Scientist: The target is a sulfhydryl oxidase from Basidiomycota: MTLGPDGKPCKACSGFQAWTKQVRRETGSQEANKRSKVETSGQTIVEDQADCPADSSRLGRHTWTLLHTIGAYYPAERPSQAHQDSVRQLIGSLAKIYPCPPCASHLQEYISRFPPKTENRSQLERWLCDAHNDVNRRLGKDIFDCSLVSQRWRDGWEDGHCD

The starting nanobody, numbered sequentially, is: QVQLQESGGGLVQPGGSLRLSCAASGLTSSDYAMSWYRQAPGKERELVATTNPDGDKTQYADSVKGRFTISRDNAKNTVSLQMNSLKPEDTAVYYCNLFLREGNDFTDYWGQGTQVTVSS

Every structure and binding outcome here is a computed prediction, and none comes from an assay.

The first mutant has Asp108→Asn in the binder's CDR3, where the aspartate forms salt bridges with the target's Arg113 and Arg137. How's binding affected?

Colleague: Very negatively, in the prediction, and no reliable pose emerges. Asparagine is about the same size but neutral, so the charge probably matters between those arginines.

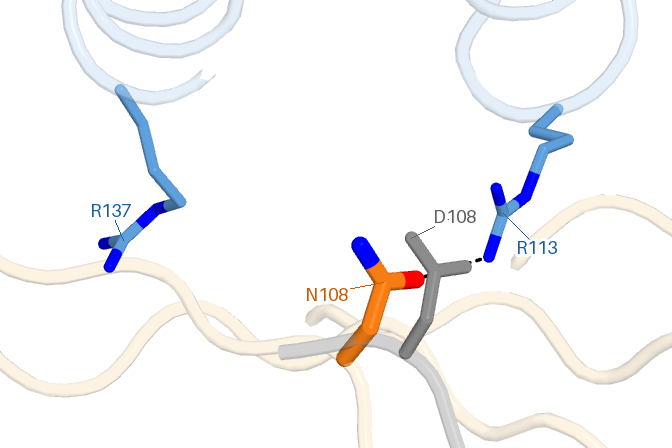
Asp108→Asn beside target Arg113 and Arg137, with the old side chain gray, the new one orange and target residues blue. In every panel, a dashed line is a polar contact in that particular model; the description keeps to bonds found in a majority of the models.

Scientist: Asn104, also in CDR3, hydrogen-bonds to the target's Arg126 and Cys146 backbone and rests against Asp145. What consequence does Asn104→Ala have?

Colleague: Predicted binding becomes much weaker, with the docking left uncertain. A methyl group can't supply the amide's hydrogen bonds, which may anchor this loop.

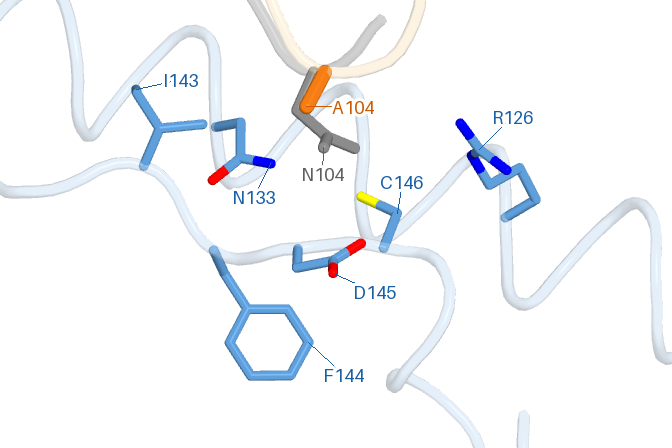
Asn104→Ala near target Arg126, Asp145 and Cys146.

Scientist: Would Asn104→Gln, at that same hydrogen-bonding spot, be a step backward?

Colleague: Yes, modelled binding worsens sharply, and there's no dependable placement. Glutamine keeps the amide but holds it one carbon farther out, which suggests that reach matters too.

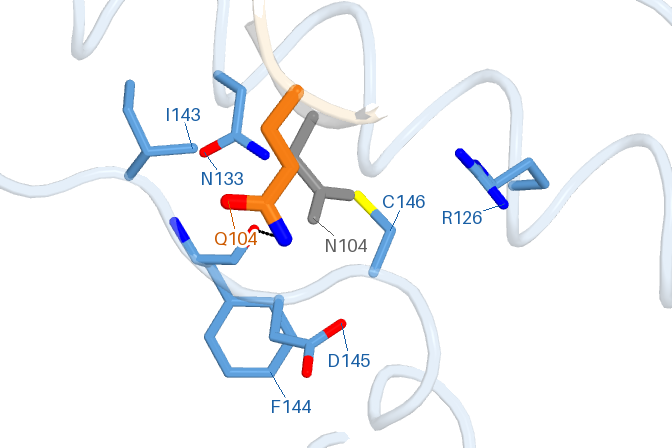
Asn104→Gln near target Arg126, Asp145 and Cys146.

Scientist: Next door, the binder's Asp105 only grazes target Ile143. How's binding affected by Asp105→Trp?

Colleague: Positively, the prediction says, so this becomes the template. Tryptophan lies against the target's Arg137 and Ile143. The binder's Asn104 gains a backbone hydrogen bond to Asn133, and its Phe106 trades Asp134 and Arg137 for Phe114, while its Arg101 loses packing against Asp130. The benefit could come from the ring, the loop's adjustment or removing a charge near isoleucine.

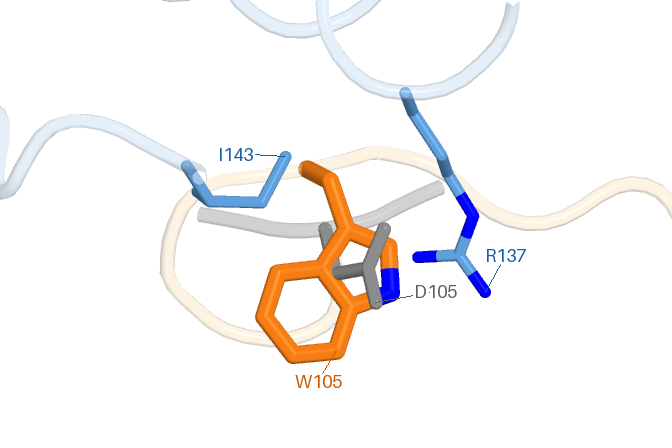
Asp105→Trp with target Arg137 and Ile143.

Scientist: Now Asn52→His in CDR2 together with Phe106→Val in CDR3. Asn52 touches the target's Pro115, and Phe106 its Phe114 and Asp130. What's the consequence?

Colleague: Binding is expected to be far weaker, and the model can't settle on a complex. Valine may leave a gap where the ring sat, or histidine may crowd the proline. This pair can't separate the two.

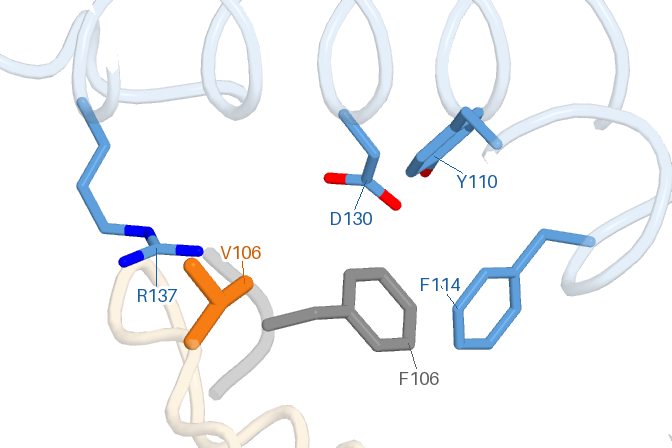
Phe106→Val among target Tyr110, Phe114, Asp130 and Arg137.

Scientist: In this template, Asn104 hydrogen-bonds to the target's Asn133 and Cys146 and contacts Asp145. Would Asn104→Gly be a step backward?

Colleague: Yes, a long one by prediction, with no trustworthy pose. Glycine removes the side chain and loosens the backbone, so it probably can't hold the loop against the target.

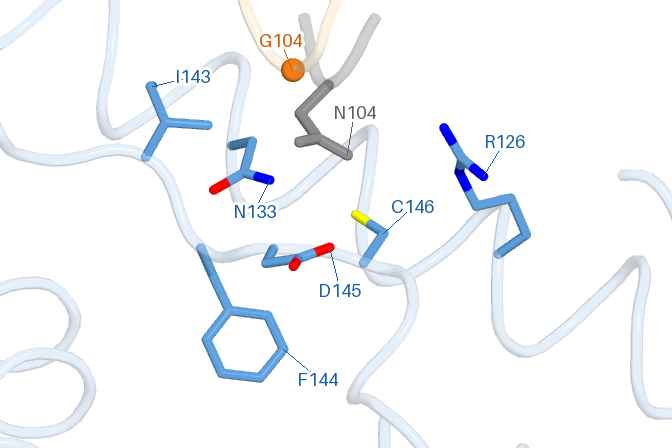
Asn104→Gly near target Asn133, Asp145 and Cys146.

Scientist: The binder's Asp108 now pairs with target Arg113 alone. How's binding affected by Asp108→Trp?

Colleague: Negatively, and by a wide computed margin. The binding mode is unresolved. Tryptophan can stack on arginine, but here that apparently doesn't substitute for a salt bridge, and its bulk may be awkward.

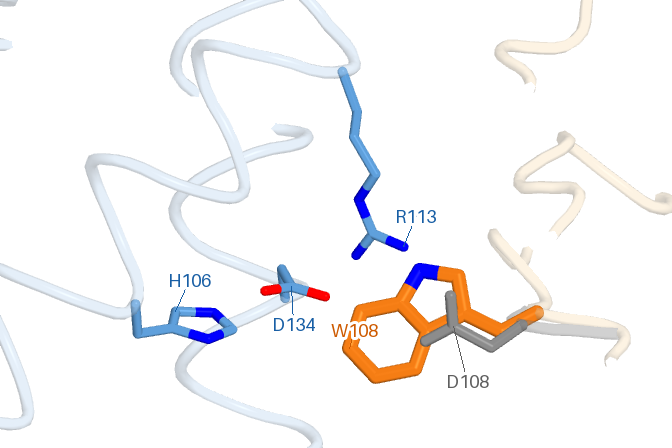
Asp108→Trp, laid onto the template's pose, near target His106, Arg113 and Asp134.

Scientist: Take Lys57→Val with Trp105→Ser. The CDR2 lysine touches the target's Pro115 and sits near its positively charged Arg88, while the tryptophan covers Arg137 and Ile143. What consequence does the pair have?

Colleague: Predicted binding becomes stronger, and both replacements enter the template. Val57 keeps the Pro115 contact, and Ser105 just brushes Arg137 and Ile143. Relieving repulsion from Arg88 may help, though neither replacement appears alone. The large ring at 105 seems dispensable, and perhaps what tryptophan and serine both offer is the absence of aspartate's charge.

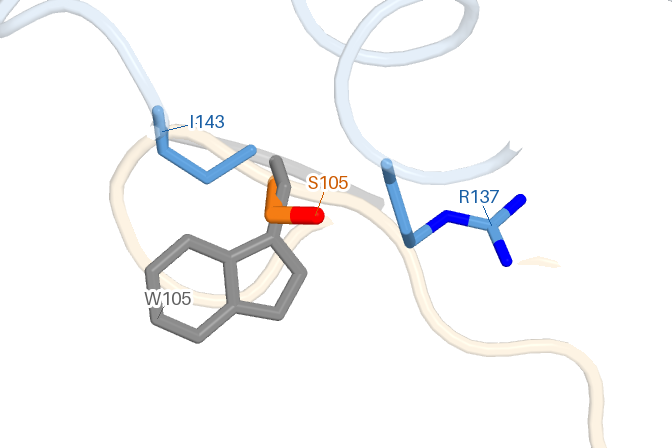
Trp105→Ser with target Arg137 and Ile143.

Scientist: The binder's Ala33, in CDR1, and Phe99, in CDR3, both lean on target Arg113 and Phe114, and Phe99 also meets Tyr110. Would Ala33→Gly plus Phe99→Asp be a step backward?

Colleague: Yes, modelled binding falls steeply, and no convincing arrangement appears. Together they strip nonpolar surface from an aromatic patch and put a charge there. That is a plausible cause, but I can't apportion it.

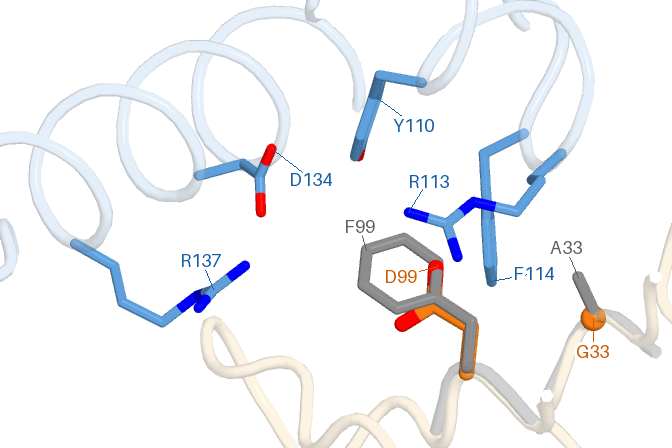
Phe99→Asp and Ala33→Gly, laid onto the template's pose, near target Tyr110, Arg113 and Phe114.

Scientist: How's binding affected by Ser35→Asp with Asn104→Ile? The CDR1 serine hardly reaches target Arg113, and the asparagine still bonds to Asn133 and Cys146.

Colleague: Very negatively, as computed, with the pose in doubt. Isoleucine is branched and has no polar group, so the failure fits the other replacements at 104. Asp35's own effect stays unknown.

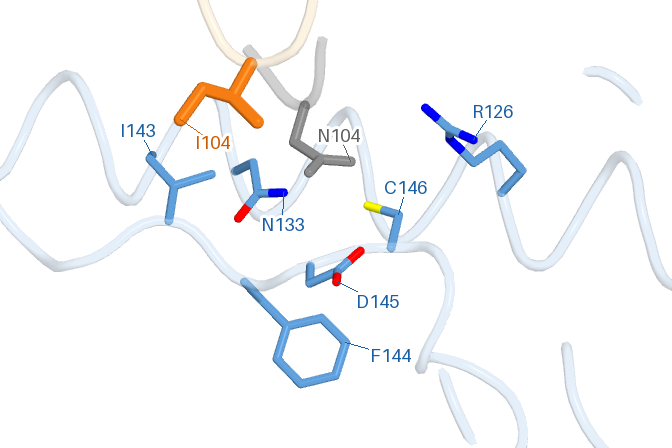
Asn104→Ile near target Asn133, Asp145 and Cys146.

Scientist: And Asn97→Asp with Asn104→Ser? Asn97, in CDR3, hydrogen-bonds to target Arg113, and Asn104 has those same contacts. What's the consequence?

Colleague: Much weaker predicted binding, again without a credible complex. Serine is polar but may be too short to stand in for asparagine. An acid beside Arg113 sounds attractive, but it doesn't rescue this mutant and can't be judged separately.

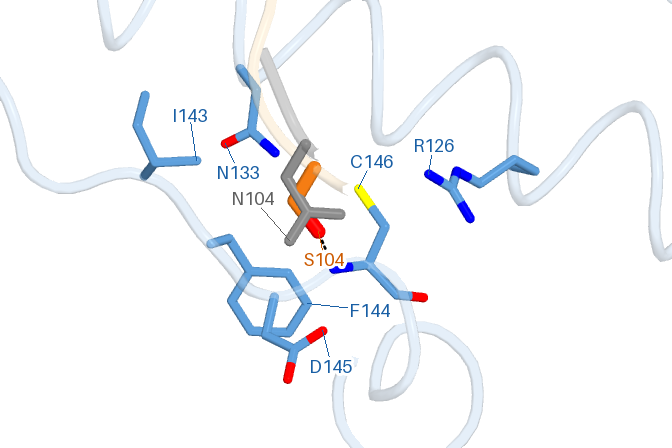
Asn104→Ser near target Asn133, Asp145 and Cys146.

Scientist: Arg101, in CDR3, forms a salt bridge with the target's Asp130 but lies close to its Arg126, a like charge. Would Arg101→Lys be a step backward?

Colleague: No, the prediction is a step forward, and Lys101 joins the template. It keeps the bridge and adds packing against Asp130, though Arg126 remains nearby. The binder's Phe106 now packs against Arg137 but loses a backbone hydrogen bond to it. Its Asn104 also loses the bond to Asn133, and its Thr50 a contact with Arg113. The slimmer lysine may fit better, but these mixed changes don't fully explain the gain.

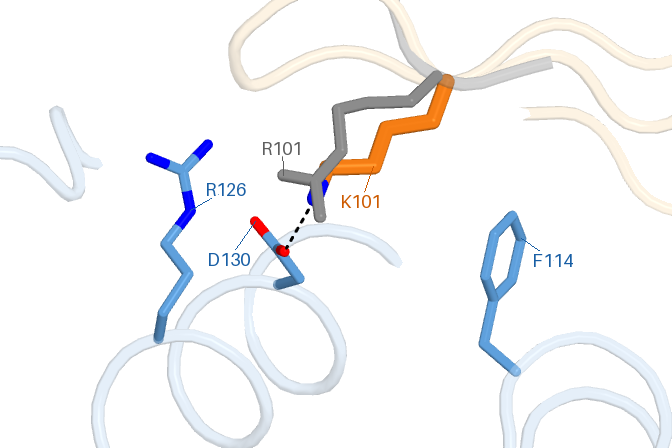
Arg101→Lys with target Phe114, Arg126 and Asp130.

Scientist: Thr50, in CDR2, sits against the target's Ser112. How's binding affected by Thr50→Gln?

Colleague: Negatively, in the model. Yet glutamine hydrogen-bonds to Ser112, including its backbone, and to Arg113, and packs against both. Those contacts don't explain the decline. Burying a longer, flexible polar side chain may cost more than its bonds return.

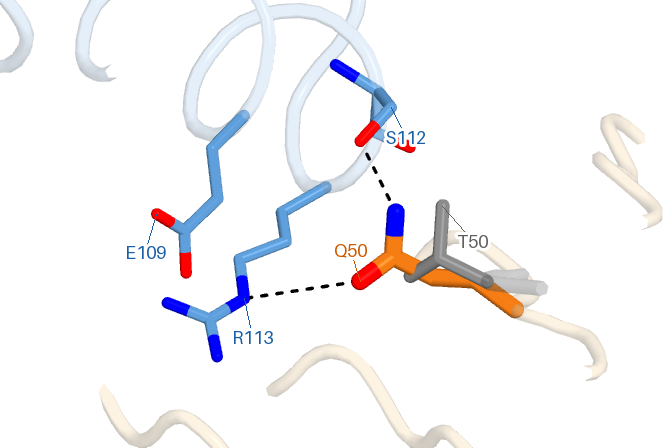
Thr50→Gln with target Glu109, Ser112 and Arg113.

Scientist: The template's Asp108 once more bridges target Arg113 and Arg137. What consequence does Asp108→Val have?

Colleague: Binding is predicted to become weaker. Valine makes only glancing contact with Arg137. Other binder residues let go too: Tyr37 of Glu109, Asn97 of Arg113 and Phe99 of Tyr110. Like asparagine and tryptophan, valine lacks the negative charge, which may help organize this whole region.

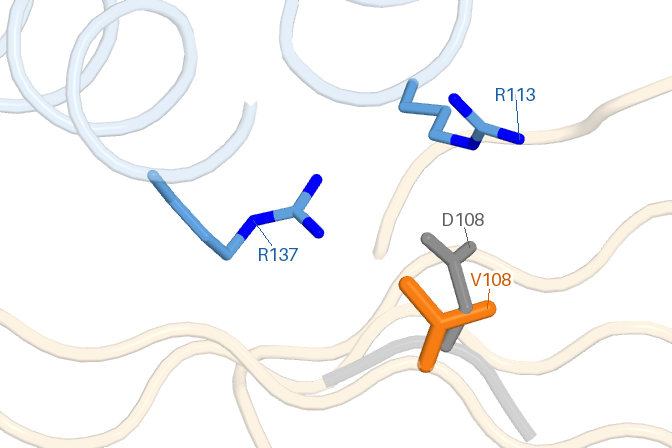
Asp108→Val with target Arg113 and Arg137.

Scientist: Would Lys101→Leu be a step backward? The lysine pairs with target Asp130, close to Arg126.

Colleague: Yes, expected binding worsens greatly, and the placement becomes unreliable. Leucine would remove any repulsion from Arg126, but also the salt bridge that arginine and lysine both make. The bridge seems to matter more.

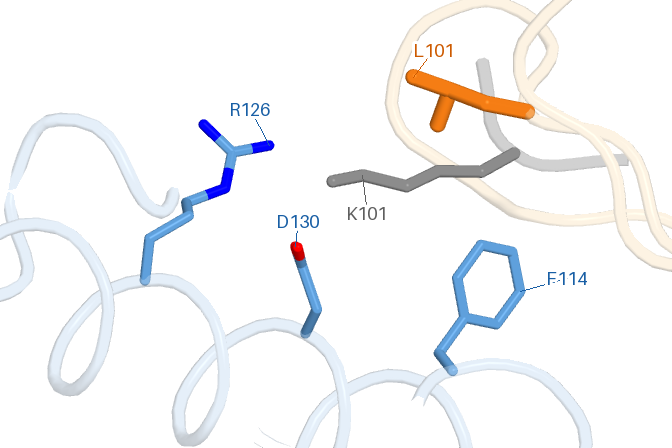
Lys101→Leu, laid onto the template's pose, near target Phe114, Arg126 and Asp130.

Scientist: Which design comes out best overall?

Colleague: The one carrying Lys57→Val, Arg101→Lys and Asp105→Ser relative to the start. It is predicted to bind far better than the original, with moderate confidence in its interface: QVQLQESGGGLVQPGGSLRLSCAASGLTSSDYAMSWYRQAPGKERELVATTNPDGDVTQYADSVKGRFTISRDNAKNTVSLQMNSLKPEDTAVYYCNLFLKEGNSFTDYWGQGTQVTVSS

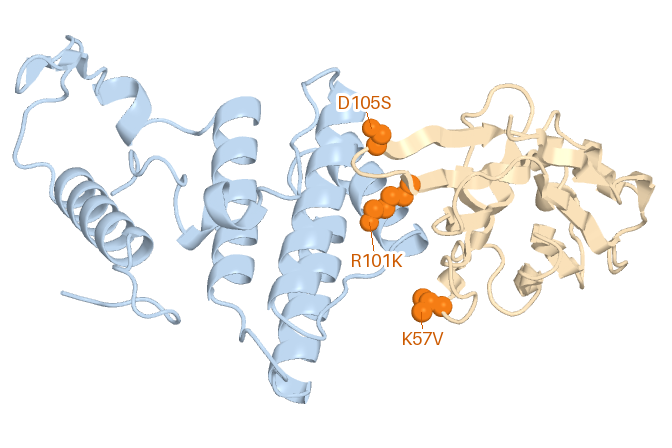
The final complex, with the target pale blue, the binder pale orange and side chains that differ from the start as orange spheres.

Scientist: So what does this target want from a binder?

Colleague: The predictions favor an acid at binder position 108, facing the target's Arg113 and Arg137, and a positive charge at 101, preferably lysine, facing Asp130. At 104 they favor asparagine, whose short amide fits by Arg126 and Cys146.

They also support keeping the binder's Phe99 and Phe106 against the helical surface around target Tyr110, although that evidence comes from paired replacements. Binder Tyr37 and Asn97 add hydrogen bonds to Arg113, and the compact Thr50 suits Ser112 better than glutamine does. There is more freedom at 57 and 105, where uncharged valine and serine do well together.

The things to avoid are neutralizing either salt bridge, changing the length or polarity of Asn104, and assuming that extra contacts mean stronger predicted binding.